Q: A phenylalanine on a target helix sits at the middle of this site, with the binder's CDR2 loop gathered around it. The target is the retrotransposon gag domain-containing protein from Rossellomorea marisflavi, and the binder is a nanobody, numbered sequentially along its chain.

Target sequence: MRTIKGAALIGEFNILLREMRQKLNEANIDEYVRKFERLYKRLGKFNRKNKDARFKAGFVKAEEGTGRVIDFLKGPGDPAVYKEALEMLKKAVELMPGDKT

Starting nanobody: EVQLVESGGGLVQPGGSLRLSCAASGFTFGDANMAWFRQAPGKEREGVSGILIVIGLTYYADSVKGRFTISSDNAKNTVYLQMNSLRPEDTAVYYCARMTLTGRFSISPEAADYWGKGTLVTVSS

Backbone model:
């Protein structure tokens, strides 16, 4: 089921964001930009091929949120951009099916 | 009203340590880009260190890298500067500042929108 693959990509976003919050510094910013760019591309490819309308809004929000993290890292460090990305991840999770334990 | 109150300055011998504090109020602390500057007699005010609090990203002037550590306590709305291995050339008035947005990790005085009154650090044998 393609929903499982989409949910896994949202999980990857959450894990990568948590890692970045622990490890980000002046020396590794470009590494995190590349990691988020790869995830963004994979989400974009998934969303272009996804013909299942269920939970599409959540997968699209995850793609948008990943893009906003990249904007934050490449830009001046505007906290509003970062907080938008966090809200988009939260929305992506809320729009997904199932167990909210 | 934005307020920045520095403390912790004093007289210390070369090789010694001091910890400066900056208590902040009047704005959303967790969103701030906060920085320390210093101004020695007869010199221009220069950037020392900064922190982008929303993600905990720290940055330093080359002259203090490895000796100084910036940190924050978000529960206390306070930024710290731990200064180790102090040298006479670190003697200055140290200022806490809130930074506007910058395009890079530049610590330019022109990018600050609020300043504290400063705390004097004297490093002398």
């Amino acid at each position: 089921m393609r929903t499982i693959k989409g949910a896994a990509l949202i999980g990857e976003f959450n894990i990568l964001l948590r890692e970045m919050r622990q490890k980000l510094n002046e020396a590794n910013i470009d590494e995190y930009v590349r990691k988020f760019e790869r995830l963004y591309k994979r989400l974009g490819k998934f969303n272009r091929k996804n013909k299942d309308a269920r939970f599409k809004a959540g997968f699209v929000k995850a793609e948008e949120g990943t893009g906003r993290v990249i904007d934050f890292l490449k830009g001046p460090g505007d906290p509003a951009v970062y907080k938008e990305a966090l809200e988009m991840l939260k929305k992506a999770v809320e729009l997904m099916p199932g167990d909210k334990t | 009203e934005v307020q920045l109150v520095e403390s912790g300055g004093g007289l210390v011998q070369p090789g010694g340590s001091l910890r400066l504090s900056c208590a902040a109020s009047g704005f959303t602390f967790g969103d701030a880009n906060m920085a320390w500057f210093r101004q020695a007699p007869g010199k221009e005010r220069e950037g020392v260190s900064g922190i982008l609090i929303v993600i905990g990203l720290t940055y330093y002037a080359d002259s203090v890298k490895g000796r100084f550590t910036i940190s924050s306590d978000n529960a206390k709305n306070t930024v710290y500067l731990q200064m180790n291995s102090l040298r006479p050339e670190d003697t200055a008035v140290y200022y806490c500042a809130r930074m506007t947005l910058t395009g890079r990790f530049s610590i330019s005085p022109e990018a600050a929108d609020y300043w504290g009154k400063g705390t004097l650090v004297t490093v002398s044998s």

What are the answers based on?

A: Every structure and outcome here is computed by a prediction model, and none is measured. That phenylalanine is the target's Phe72. Each variant carries swaps in the binder and is compared with the running best, initially the starting design.

Q: In CDR2, Leu52 rests against target Phe72 and Gly77, and Leu57 against target Leu24 and Asn25. Can I order L52S+L57A without worrying about losing binding?

A: No, binding is predicted to drop. The model cannot place the variant with confidence. Both swaps shorten nonpolar side chains, probably leaving too little to cover the target.

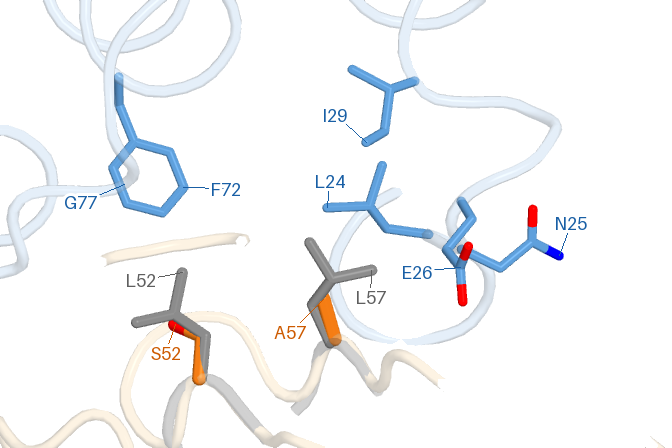
L52S+L57A laid onto the earlier pose near target Leu24, Asn25, Phe72 and Gly77, with old side chains gray, new ones orange and target residues blue. Throughout, dashed lines are the polar contacts of just the one model drawn; the discussion ignores those that don't recur across predictions.

Q: Binder Ile55 sits among target Met20, Leu24, Phe72 and Tyr82, while Thr102 and Ser108 in CDR3 have no lasting contact. Does I55L+T102L+S108L cost us anything?

A: Yes, a great deal of predicted binding, and no reliable pose emerges. Leucine branches differently from isoleucine and may fit that hydrophobic patch poorly, but the CDR3 swaps could also be responsible.

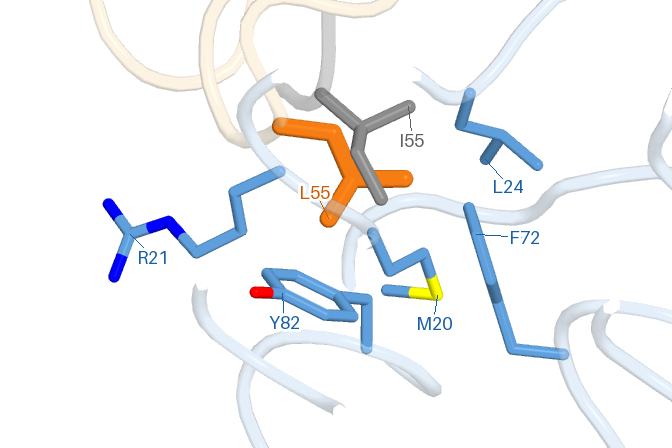
I55L beside target Met20, Leu24, Phe72 and Tyr82.

Q: Asp31 in CDR1 touches target Pro79 and forms a salt bridge with target Lys83. Label D31K as gain, loss or neutral.

A: A large predicted loss, with the docking left uncertain. The likely cause is charge reversal, which replaces the attraction to Lys83 with repulsion.

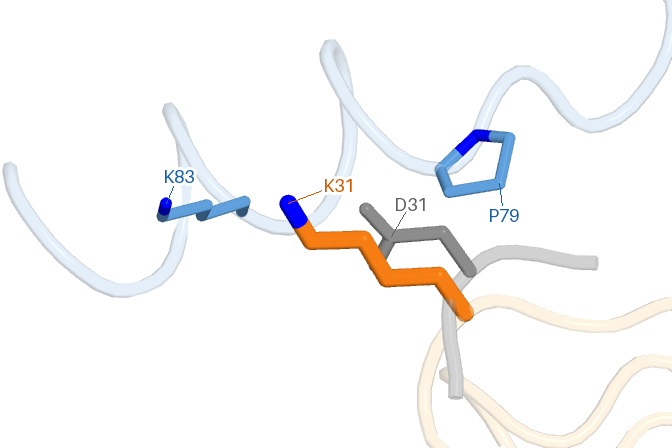
D31K beside target Pro79 and Lys83.

Q: Binder Leu52 and Ile55 both lean on target Phe72, and binder Thr102 has no steady partner. Can L52Y+I55Y+T102I be regarded as beneficial?

A: No, it is predicted to be highly detrimental, and the model settles on no pose. The tyrosines may crowd the space around Phe72, though no single swap can be blamed.

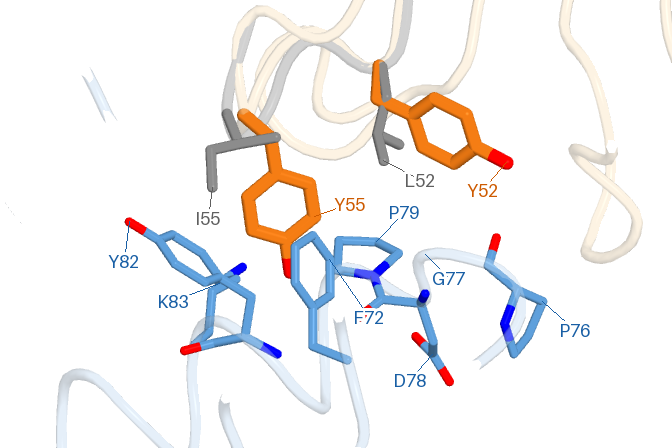
L52Y and I55Y laid onto the earlier pose near target Phe72, Gly77, Pro79 and Tyr82.

Q: True or false: I55V, at the binder residue touching target Met20, Leu24, Phe72 and Tyr82, makes a weaker binder.

A: False; predicted binding barely shifts. Valine gives up Met20 but keeps the rest, presumably because it retains isoleucine's branching and nonpolar character. The starting design remains the running best.

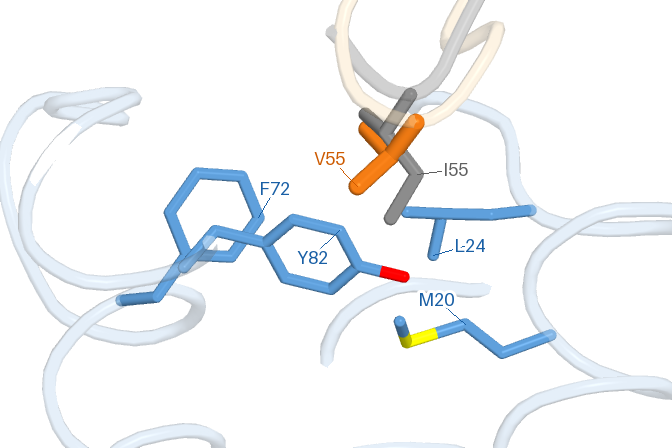
I55V among target Met20, Leu24, Phe72 and Tyr82.

Q: Neither Thr102 nor Gly103 in CDR3 stays in contact with the target. Weaker or stronger: the binder with T102S+G103D?

A: Neither, by prediction. Ser102 still has no regular partner and Asp103 only grazes target Pro76, so these side chains seem peripheral. The swaps are not kept.

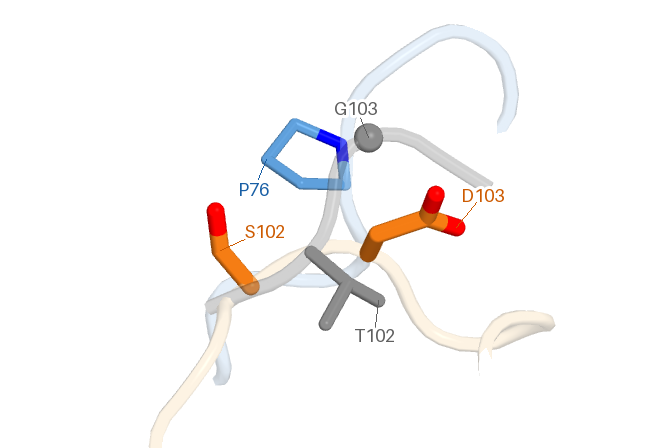
T102S+G103D near target Pro76.

Q: Binder Leu52 lies against target Phe72 and Gly77. Is L52W safe to order?

A: Yes, predicted binding improves greatly, and this becomes the running best. Tryptophan keeps those contacts and reaches target Ile29 and Pro76. Binder Asn33 now hydrogen-bonds to the backbone of target Pro76 and Gly77, and binder Arg104 meets Ile29. The broad ring probably fills the space between the target's helices and its glycine-rich loop, seating the neighbours better too.

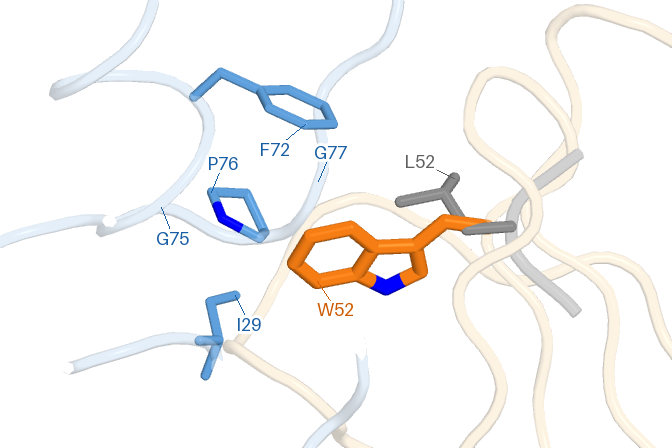
L52W among target Ile29, Phe72, Pro76 and Gly77.

Q: Binder Asp31 pairs with target Lys83, Ile55 sits in the patch around target Tyr82, and Leu57 touches target Leu24 and Asn25. Does D31E+I55T+L57I cost any binding?

A: Yes, the predicted cost is large, and the placement becomes unreliable. Threonine brings a hydroxyl into nonpolar surroundings, and glutamate keeps the charge but alters its reach. Either could matter, as could the new shape at 57.

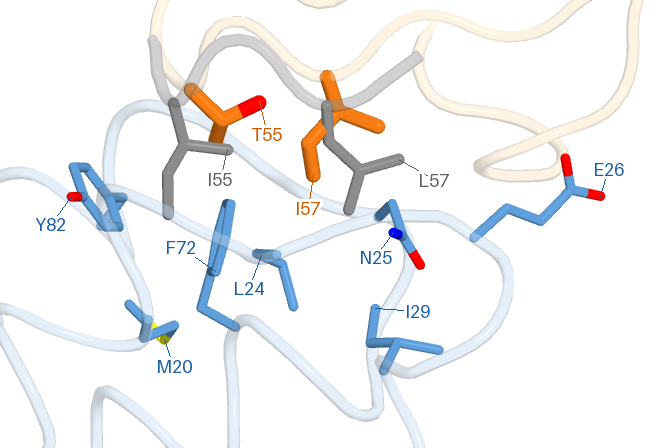
I55T and L57I near target Met20, Leu24, Asn25, Phe72 and Tyr82.

Q: Arg104 in CDR3 forms a salt bridge with target Asp30, hydrogen-bonds to the backbone of target Leu73, and touches target Ile29 and Gly75. Binder Asp31 pairs with target Lys83. Is D31Y+R104Y a gain, a loss or neutral?

A: A large loss in the prediction, with no trustworthy pose. Tyrosine is uncharged, so the likely problem is giving up both salt bridges together.

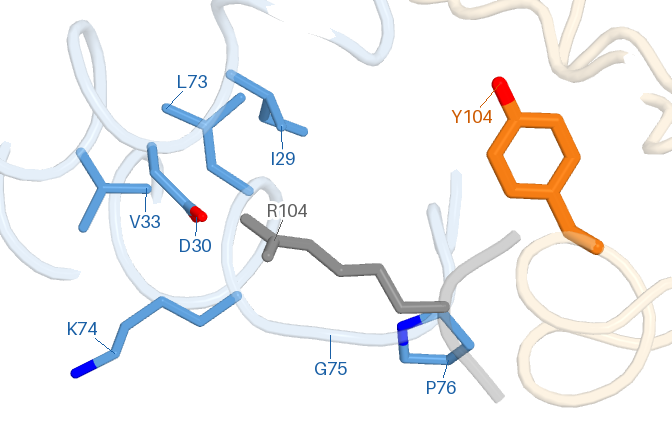
R104Y laid onto the earlier pose near target Ile29, Asp30, Leu73 and Gly75.

Q: In CDR2, Val54 touches target Phe72, Pro79 and Tyr82, Ile55 sits by target Met20 and Leu24, and Leu57 meets Leu24 and Asn25. Would V54I+I55V+L57F help engagement?

A: Yes, it is predicted to be beneficial, and it becomes the running best. Ile54 extends to target Lys83 and Phe57 adds target Glu26 and Ile29, while Val55 keeps only Phe72 and Tyr82. Binder Arg104 lets go of Ile29, and binder Phe105 of Glu26. Since I55V alone was neutral earlier, the wider coverage from 54 and 57 is a plausible source, though neither is isolated.

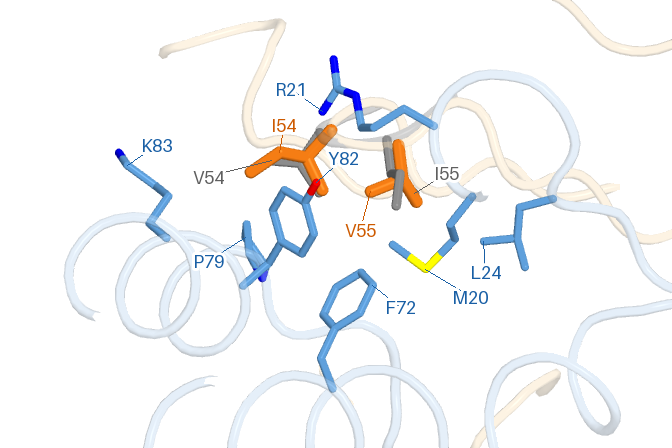
V54I and I55V near target Leu24, Phe72, Pro79, Tyr82 and Lys83.

Q: Binder Val55 contacts target Phe72 and Tyr82, and binder Arg104 holds target Asp30 and the stretch from Leu73 to Gly75. True or false: V55W+R104F weakens binding.

A: True, it is predicted to be much weaker, and no dependable complex is modelled. Tryptophan may be too bulky at 55, and phenylalanine can supply neither arginine's salt bridge nor its hydrogen bond.

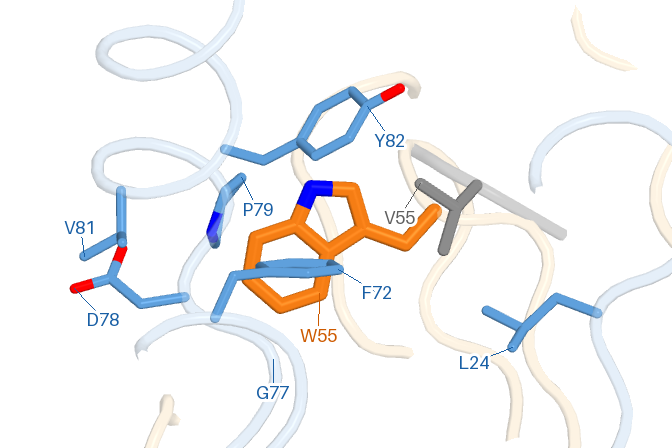
V55W laid onto the earlier pose near target Leu24, Phe72, Pro79 and Tyr82.

Q: Leu101 in CDR3 lies against target Pro76 and Asp78. Weaker or stronger with L101F?

A: Neither; expected binding is about the same. The ring adds target Pro79, and binder Val55 picks up target Arg21, but the extra contact apparently counts for little. The running best is unchanged.

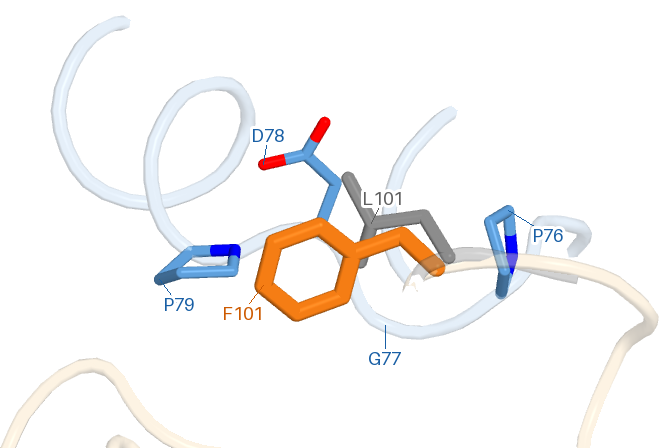
L101F beside target Pro76, Asp78 and Pro79.

Q: Thr58 in CDR2 only brushes target Glu26, and binder Leu101 meets target Pro76 and Asp78. Can I order T58A+L101F without risking binding?

A: Yes, binding is predicted to improve, and both swaps join the running best. Phe101 again reaches Pro79, and Ala58 still just brushes Glu26. As L101F alone was neutral, the gain points to T58A or the pairing, but the contacts do not explain it.

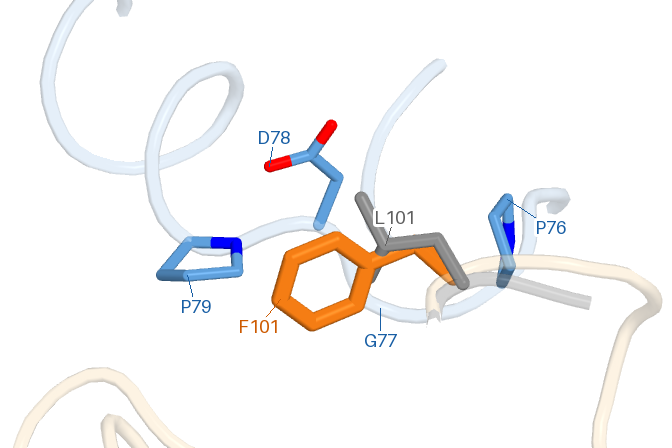
L101F beside target Pro76, Gly77, Asp78 and Pro79.

Q: Binder Trp52 spans target Ile29, Phe72, Pro76 and Gly77; Ile54 covers target Phe72, Pro79, Tyr82 and Lys83; and Phe101 lines the target's loop. Is there a cost to W52F+I54S+F101L?

A: Yes, predicted binding falls sharply, and the pose becomes uncertain. Leucine served at 101 before, so suspicion falls mainly on the smaller ring at 52 and the short, polar serine at 54.

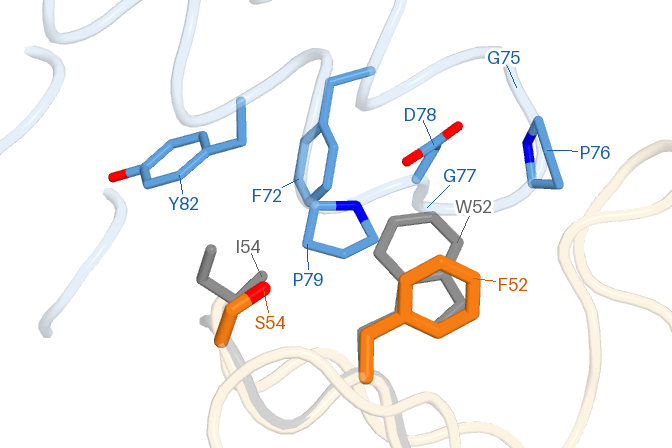
W52F and I54S laid onto the earlier pose near target Phe72, Pro76, Pro79 and Tyr82.

Q: Binder Ala58 makes only glancing contact with target Glu26. How would you label A58L: gain, loss or neutral?

A: A large predicted loss. Leucine still hardly meets Glu26, but the backbone hydrogen bond from binder Tyr60 to that residue disappears. Bulk at 58 may shift the binder's own strand, an indirect effect.

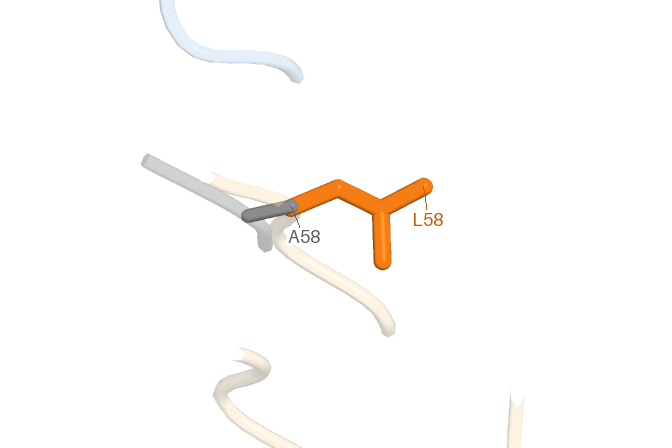
A58L, with no target residue close enough to be drawn.

Q: Asn33 in CDR1 hydrogen-bonds to the backbone of target Pro76 and Gly77, binder Trp52 spans target Ile29 to Gly77, and binder Phe57 covers target Leu24, Asn25, Glu26 and Ile29. Is N33H+W52L+F57L beneficial?

A: No, it is modelled as strongly detrimental. His33 has no steady contact, Leu52 merely skims Gly77, and Leu57 keeps only Leu24 and Asn25. Binder Phe101 slides from Pro76 to Gly77, and binder Arg104 loses target Gly75. The grip on the target's glycine-rich loop appears to loosen, consistent with the earlier gain from L52W, though the swaps are not separated.

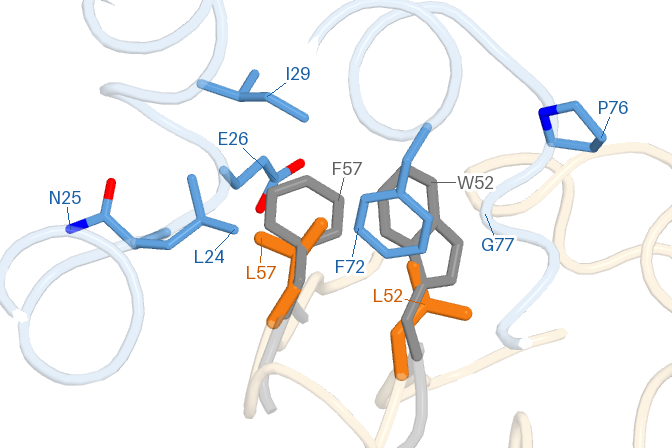
W52L and F57L near target Leu24, Asn25, Ile29, Phe72 and Gly77.

Q: Which design is best overall?

A: The one carrying L52W+V54I+I55V+L57F+T58A+L101F. It is predicted to bind far better than the start, with a confidently modelled interface.

Final nanobody: EVQLVESGGGLVQPGGSLRLSCAASGFTFGDANMAWFRQAPGKEREGVSGIWIIVGFAYYADSVKGRFTISSDNAKNTVYLQMNSLRPEDTAVYYCARMTFTGRFSISPEAADYWGKGTLVTVSS

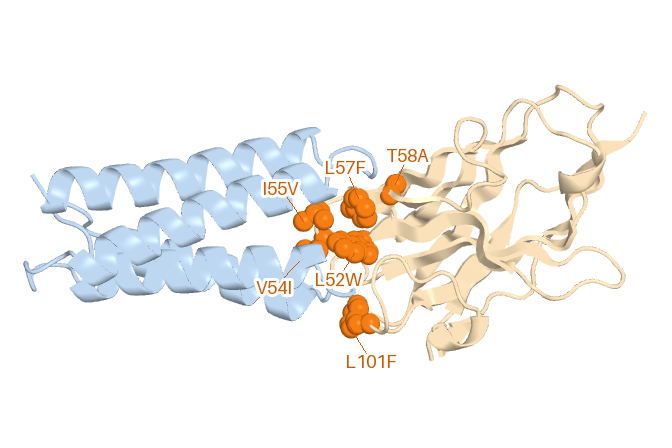
The whole final complex, with the target pale blue, the binder pale orange and side chains that differ from the start as orange spheres.

Q: What does this target want from a binder?

A: The predictions favor a hydrophobic CDR2 around target Phe72. Tryptophan at 52 has the clearest support, bridging target Ile29 and the loop at Pro76 and Gly77. Beside it they favor compact, branched, nonpolar side chains at 54 and 55 against target Tyr82, and phenylalanine at 57 across target Leu24 to Ile29. In CDR3, Phe101 lies along the target's loop and Phe105 meets Ile29.

Polar contacts surround that core. Binder Asp31 pairs with target Lys83, binder Arg104 with target Asp30, and binder Asn33 with the loop's backbone. Target Glu26 is held by the binder's Tyr59, the backbone of Tyr60 and a salt bridge from Lys65.

The predictions argue against a positive charge at 31 and against bulk at 58, where alanine is favored. Less firmly, because these swaps came with others, they disfavor aromatic or polar residues at 55, small ones at 52, 54 and 57, and replacing Asn33 or Arg104.